The target is a recombinase domain-containing protein from Pseudomonadota, or possibly one domain of it.

Target sequence: MSSRVNRKLENSARVCIMIDRFRADGITEPGMLADALNAAGLRTNRGALWSLVEILRFQARPRPAKQIEAVLQLMRYKLI

Starting nanobody, numbered sequentially along the chain: EVQLVESGGGLVQAGGSLRLSCVASGITFPSKLMAWYRQPPGNERDWVATIYGDLLFYADSVKGRFTVSRDNAKNTLYLQMNSLEPEDTATYYCWDFRNRIWGQGTLVTVSS

Modelled complex:
Amino acid sequence: MSSRVNRKLENSARVCIMIDRFRADGITEPGMLADALNAAGLRTNRGALWSLVEILRFQARPRPAKQIEAVLQLMRYKLI
Amino acid sequence: EVQLVESGGGLVQAGGSLRLSCVASGITFPSKLMAWYRQPPGNERDWVATIYGDLLFYADSVKGRFTVSRDNAKNTLYLQMNSLEPEDTATYYCWDFRNRIWGQGTLVTVSS
């Protein structure tokens, strides 16, 4: 498994995690999610700014569940 | 009426430090997500740093030199800028996500 694939899966997992947090705070519209992600310094796997269209494309893809769990565990470990 | 007012800008020599403040007034609760942007002369507005709850995010160009923080009791967002470089010269803007408002900006000029 190449390190480039791992980095893209990690970025996608971080984006999923932040979308979940934004949605929990009432930020649910795709255009608003794009603005919030950009303001958090998160970018697409190609390094571009998020747009409404990019959010819709992203949300249509399967979630990388294993990678999301791994990132969440790493974040909790480092916060302690 | 909701307002963001930036202050603390000025002229500083390269290697120096400045602390910017952004006071939110006229609203009871600035949003959980607030950010600093900057606009260098003749260029587009660039993202600098964001605070979202307990999470802090930084542009690569400022990591290790700038620190964003907030004092909720004072409704104030801060940007501590250390090791300033001439490339940091810009008008710095505070931004509040919930209300979608910008401050008027504070000018930072870093001389060599």

Every structure and every effect on binding described here came from a prediction model's assessment of the interface, and none was measured.

## Candidate 1: L33R

Swapping L33R into the nanobody's CDR1 was predicted to destabilize the complex severely. In the starting design, which served as the first reference, Leu33 rested against the target's Phe22 and Ala36. With arginine, the model found no convincing way to dock the binder. A long, charged side chain was probably a poor match for this nonpolar patch.

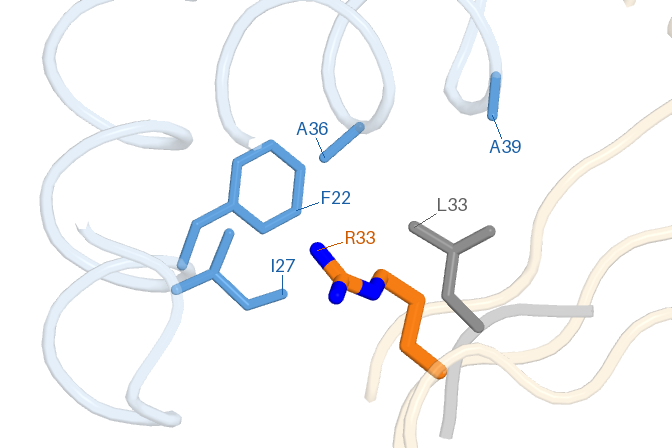
L33R beside target Phe22, Ile27, Ala36 and Ala39, with the old side chain in gray, the new one in orange and target residues in blue. These views use one predicted model apiece and draw its polar contacts as dashes; only those that persist from model to model count as bonds in the text.

## Candidate 2: L33I and F57M

This candidate paired L33I with F57M in CDR2, and it ranked lower than the reference. Ile33 still reached the target's Phe22 but lost Ala36. Met57 covered target Met18 and Ala40, as phenylalanine had, and the binder's Tyr52 gained packing against target Arg21. Isoleucine branches closer to the backbone than leucine and may have fitted less well, though either swap could have been responsible.

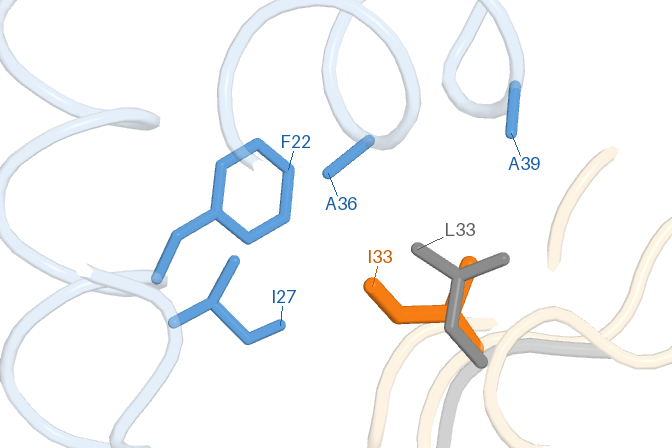
L33I near target Phe22, Ile27, Ala36 and Ala39.

## Candidate 3: T50M and F57L

With the CDR2 swaps T50M and F57L, predicted affinity was lower. Thr50 had hydrogen-bonded to the backbone of target Ala39 and nestled against Ala39 and Ala40. Methionine, which has no hydroxyl, kept only the Ala40 contact. Leu57 lost target Met18 and merely grazed Ala40, while the binder's Trp95 came away from Ala39. Both swapped positions lost contacts, so neither could be singled out.

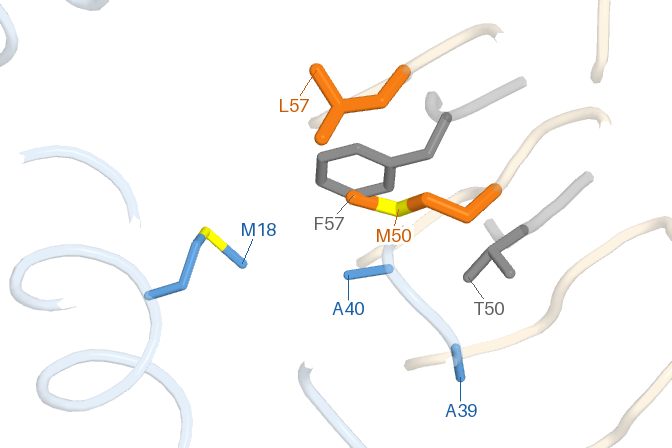
T50M and F57L with target Met18, Ala39 and Ala40.

## Candidate 4: S31T

S31T, in CDR1, left the ranking essentially unchanged. Neither serine nor threonine made lasting contact with the target, so the extra methyl group presumably had little to act on. The starting design remained the reference.

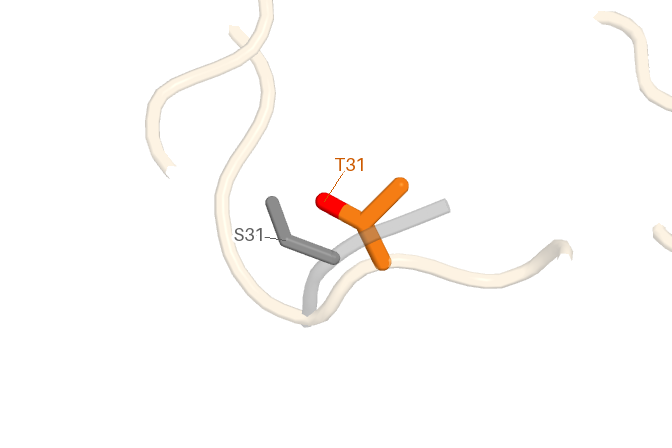
S31T, with no target residue near enough to be drawn.

## Candidate 5: T50Y

The T50Y candidate was far inferior by the score, and no reliable complex emerged. Tyrosine has a hydroxyl, like threonine, but carries it at the far end of a large ring. Since Thr50 sat directly against target Ala39 and Ala40, there was probably no room for that ring.

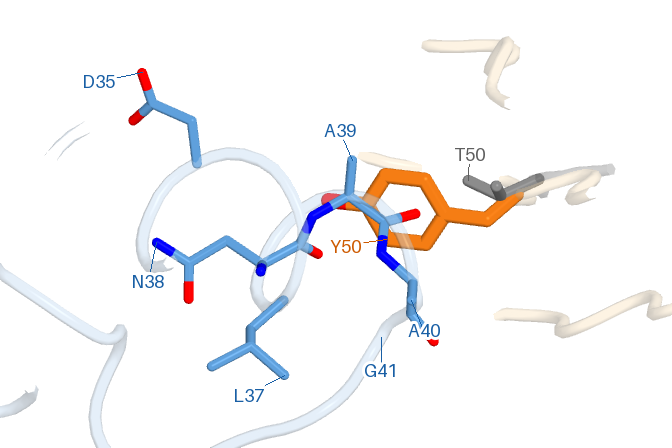
T50Y laid onto the earlier design's pose, near target Asp35, Leu37, Asn38, Ala39, Ala40 and Gly41.

## Candidate 6: Y52I and L55K

Together, Y52I and L55K in CDR2 were predicted to make the nanobody bind much more weakly. Tyr52 had lain against target Met18 and Phe22 while hydrogen-bonding to Asp25 and the backbone of Arg21. The binder's Leu55 had also touched Met18. The model could not place the variant with confidence. Isoleucine cannot make tyrosine's side-chain hydrogen bonds, and lysine brought a positive charge near target Arg21, so both may have contributed.

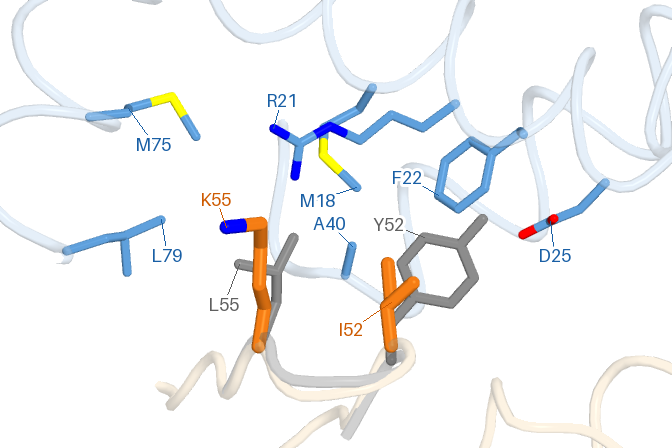
Y52I and L55K laid onto the earlier design's pose, with target residues including Met18, Arg21, Phe22 and Asp25.

## Candidate 7: F57W

F57W ranked higher and became the new reference. Phe57 had contacted target Met18 and Ala40. Tryptophan kept those, extended to Arg14, Leu42 and Met75, and hydrogen-bonded to the Ala40 backbone. Its larger ring system and indole NH plausibly suited a site offering both nonpolar surface and exposed backbone.

The neighbors adjusted too. The binder's Thr50 moved its hydrogen bond from the backbone of target Ala39 to that of Ala40. In the framework, Trp47 gained a bond to the Ala40 backbone and Tyr37 gained one to the Ala39 backbone. Phe97 in CDR3 lost touch with target Met32.

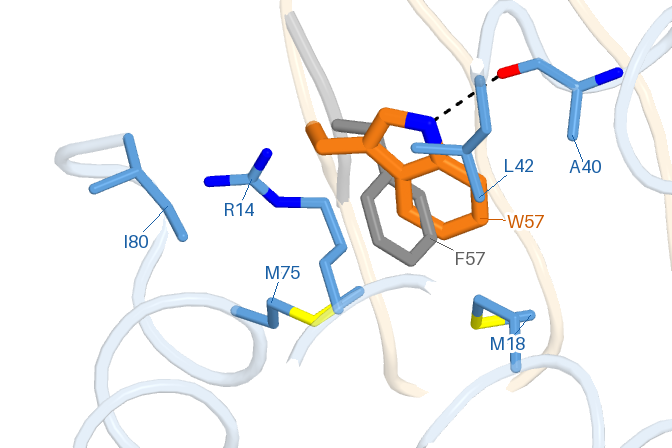
F57W with the old binder laid onto the new pose, among target Arg14, Met18, Ala40, Leu42, Met75 and Ile80.

## Candidate 8: D54W

Adding D54W in CDR2 lowered the predicted affinity. In the reference, Asp54 formed salt bridges with target Arg21 and Arg76, whereas tryptophan only brushed Lys78. The binder's Leu56 lost a backbone hydrogen bond to target Met75, Trp57 lost its packing there, and Phe97 left target Ala39. A new salt bridge from binder Arg100 to target Asp35 did not make up the difference. Charge likely mattered more than bulk beside these basic residues.

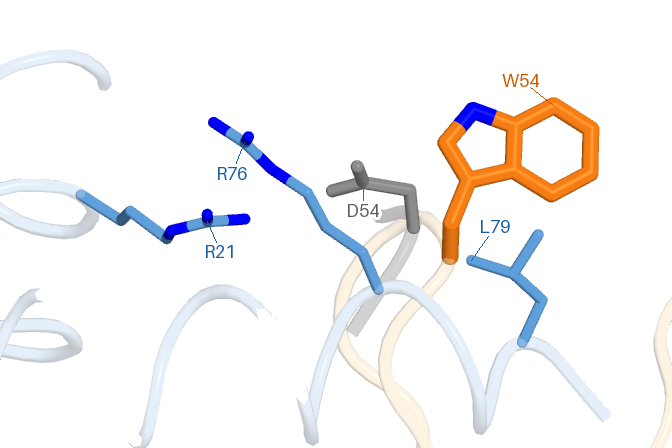
D54W near target Arg21, Arg76 and Leu79.

## Candidate 9: Y52R and W57D

Combining Y52R with W57D gave a much lower rank and no trustworthy binding geometry. Tyr52 had been packed against target Met18, Arg21 and Phe22, with a hydrogen bond to Asp25, and Trp57 had covered the patch around Met18 and Ala40. Putting charges in place of both rings probably stripped away much of the nonpolar contact, though the share of each swap was unknown.

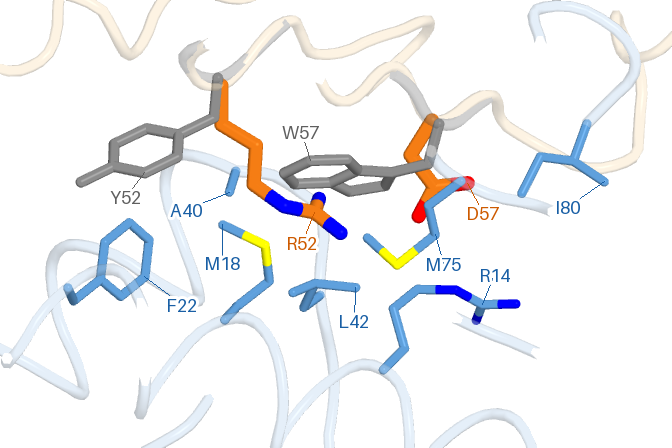
W57D and Y52R laid onto the earlier design's pose, with target residues including Arg14, Met18, Phe22 and Ala40.

## Candidate 10: L55G

L55G was predicted to destabilize the complex. Leu55 now lay against target Arg21, Leu72, Met75 and Arg76, and glycine kept no steady contact. The binder shifted, with Trp47 and Thr50 giving up their hydrogen bonds to the target's Ala40 backbone and Tyr37 losing its bond to Ala39. Trp47 and Thr50 settled against Ala39 instead, the threonine bonding to its backbone. The leucine side chain may have been helping to hold the previous orientation.

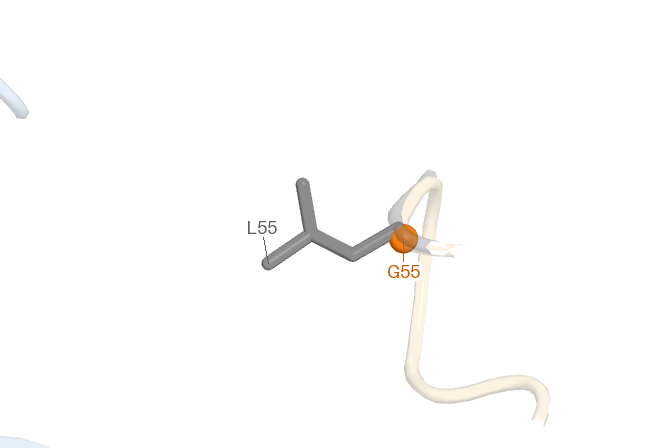
L55G with the old binder laid onto the new pose, and no target residue near enough to be drawn.

## Candidate 11: T50S

Even the small swap T50S was inferior by the score. Serine still touched target Ala40 but did not keep threonine's hydrogen bond to its backbone. Binder Asp54 lost its salt bridge to target Arg76, and Leu56 and Trp57 lost their contacts with target Met75, although Arg100 gained a salt bridge to target Asp35. Threonine's methyl group may have filled a small space while keeping the hydroxyl aimed at the backbone.

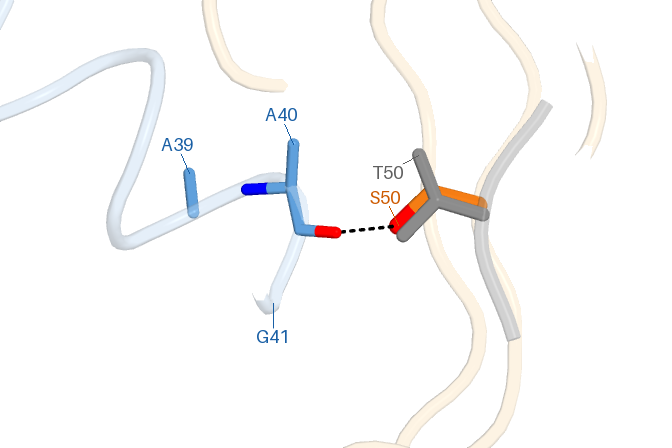
T50S beside target Ala39, Ala40 and Gly41.

## Candidate 12: L33P

The nanobody carrying L33P was predicted to bind more weakly. Leu33 had bridged target Phe22 and Ala40 in this reference, but proline reached only Phe22. Binder Lys32 also lost packing against target Asp25, as did Phe97 against target Asp35. Proline's shorter reach and rigid backbone could both have played a part. Taken with the arginine and isoleucine candidates, this suggested that the site wanted leucine's shape as well as its nonpolar character.

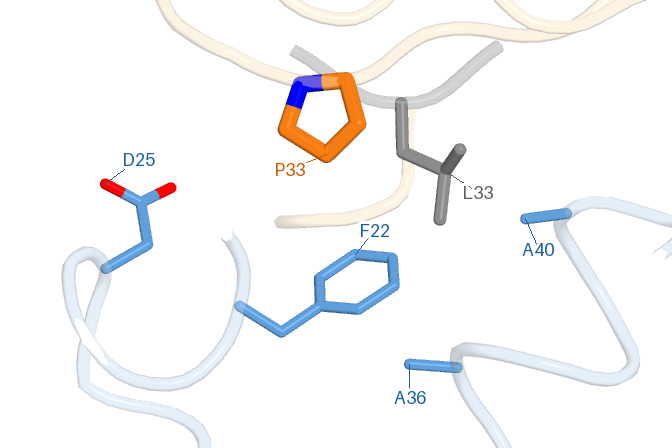
L33P near target Phe22, Asp25, Ala36 and Ala40.

## Candidate 13: F97L

Predicted affinity was far higher with F97L in CDR3, and the swap was carried forward alongside F57W. Phe97 had rested on target Asp35, Ala36 and Ala39. Leucine instead met the hydrophobic side chains of Ile27 and Met32.

The binder shifted as well. Trp47 and Thr50 traded their hydrogen bonds to the target's Ala40 backbone for bonds to Ala39, as in the starting design, and Tyr37 lost its bond. Phenylalanine had also reached Ile27 and Met32 at the start, so those partners alone did not explain the gain. The smaller, more flexible leucine may simply have fitted them better.

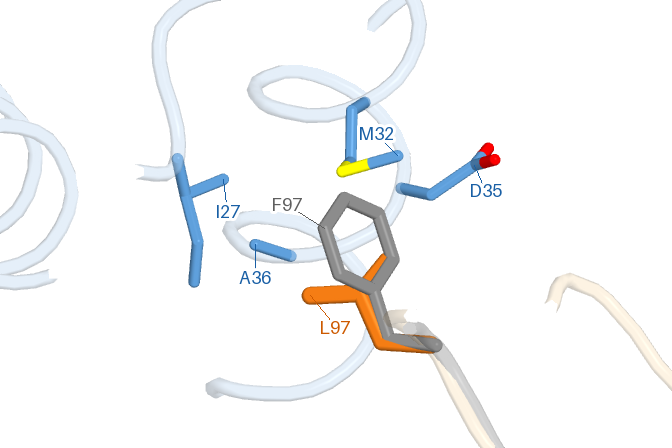
F97L with the old binder laid onto the new pose, near target Ile27, Met32, Asp35 and Ala36.

## Candidate 14: L55D and N99R

L55D in CDR2 and N99R in CDR3 were together predicted to stabilize the complex, and both entered the reference. After the preceding shift, Leu55 had only skimmed target Arg21, and aspartate turned that marginal contact into a salt bridge. Position 99 had no persistent target contact as either asparagine or arginine. The new charge pair was the most obvious explanation, but neither swap was tested alone.

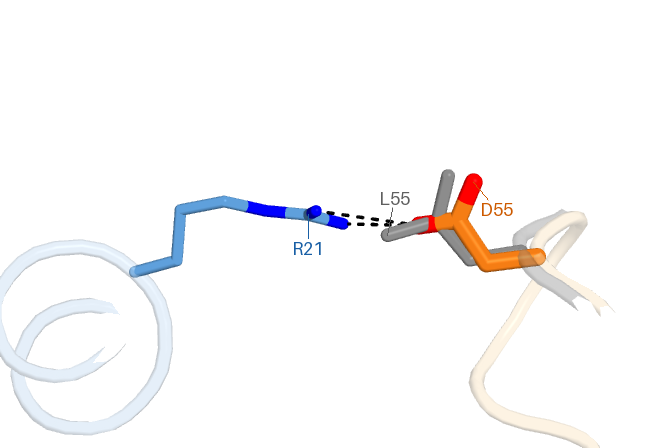
L55D beside target Arg21.

## Candidate 15: Y52D and D55G

The pair Y52D and D55G ranked far lower, with no dependable docked structure. In the reference, Tyr52 packed against target Phe22 and hydrogen-bonded to Asp25, while binder Asp55 paired with target Arg21. The swaps removed the ring and the salt-bridging side chain at once. They also put a negative charge near target Asp25, where repulsion would be expected.

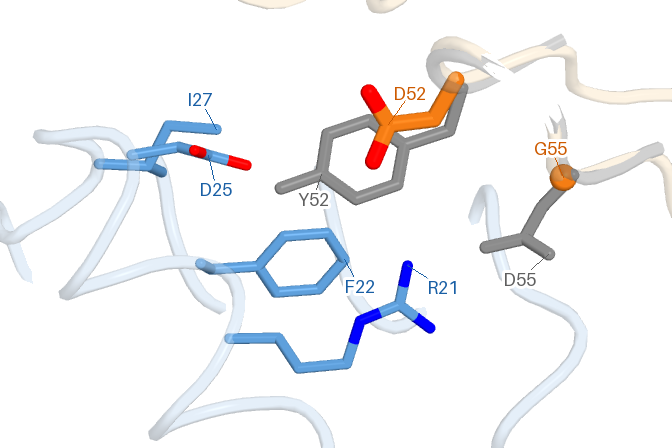
Y52D and D55G laid onto the earlier design's pose, with target Arg21, Phe22, Asp25 and Ile27.

## Candidate 16: Y52V

On its own, Y52V was predicted to weaken binding sharply, and the model again failed to settle on a complex. Valine is nonpolar, but it has neither the ring that met target Phe22 nor the hydroxyl that reached Asp25. This candidate isolated position 52, showing that replacing the tyrosine could be enough to cause the collapse seen in the earlier double swaps.

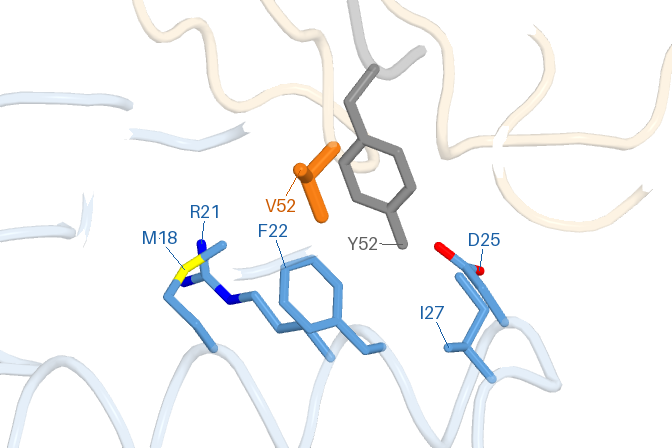
Y52V near target Met18, Arg21, Phe22, Asp25 and Ile27.

## Candidate 17: W57F and R100K

W57F, combined with R100K in CDR3, ranked about level with the reference and was not kept. Trp57 had contacted target Met18, Phe22 and Ala40, while phenylalanine held only Ala40. The binder's Tyr52 picked up Met18 and a hydrogen bond to the target's Arg21 backbone, perhaps compensating. Lys100 preserved arginine's salt bridge to target Glu29 and its packing on Met32, though binder Leu97 lost Met32. Tryptophan's earlier advantage may therefore have depended on the orientation and the surrounding residues.

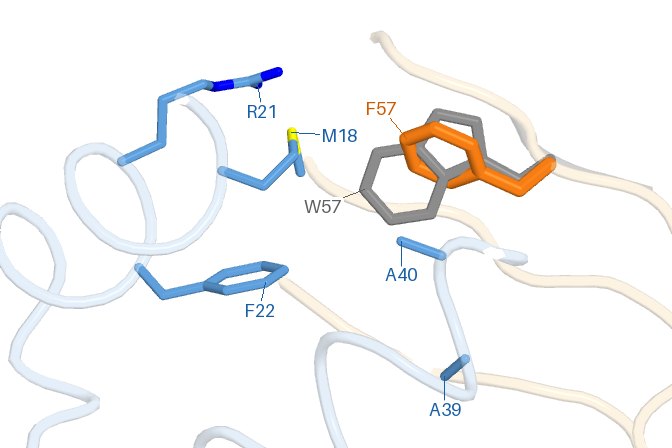
W57F with target Met18, Arg21, Phe22, Ala39 and Ala40.

## What the target wants

The best design was candidate 14, carrying L55D, F57W, F97L and N99R. It ranked far higher than the starting nanobody, and its interface was predicted with confidence.

Final sequence: EVQLVESGGGLVQAGGSLRLSCVASGITFPSKLMAWYRQPPGNERDWVATIYGDDLWYADSVKGRFTVSRDNAKNTLYLQMNSLEPEDTATYYCWDLRRRIWGQGTLVTVSS

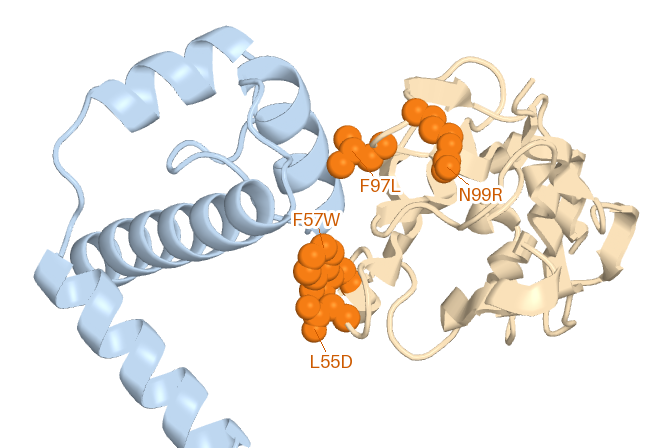
The final complex, with the target in pale blue, the binder in pale orange and the side chains that differ from the start as orange spheres.

The predictions favored a well-fitted nonpolar center on the target's helices. On the binder, that meant tyrosine at 52 to meet target Phe22 and Asp25, and leucine at 33 against Phe22 and Ala36. Position 57 suited an aromatic ring over target Ala40, with tryptophan also covering Met18 and Phe22, although phenylalanine ranked similarly in the final setting alongside R100K. Leucine at 97, against target Ile27, Met32, Asp35 and Ala36, gave the largest predicted gain. Binder Thr50 and Trp47 hydrogen-bonded to the backbone of target Ala39, and threonine was preferred over both smaller and larger replacements.

Around that center, the favored design matched the target's charges. Binder Lys32 paired with target Asp25, Asp55 with Arg21, and Arg100 with Glu29, a role lysine could also fill. Binder Arg98 added a hydrogen bond to the backbone of target Asp25.

The predictions argued against replacing the binder's Tyr52, putting arginine or proline at 33, crowding position 50, trading Asp54 for a bulky ring, or cutting position 55 down to glycine. They also favored judging each swap in the current orientation, since a shift of the binder could change which target residues a side chain faced.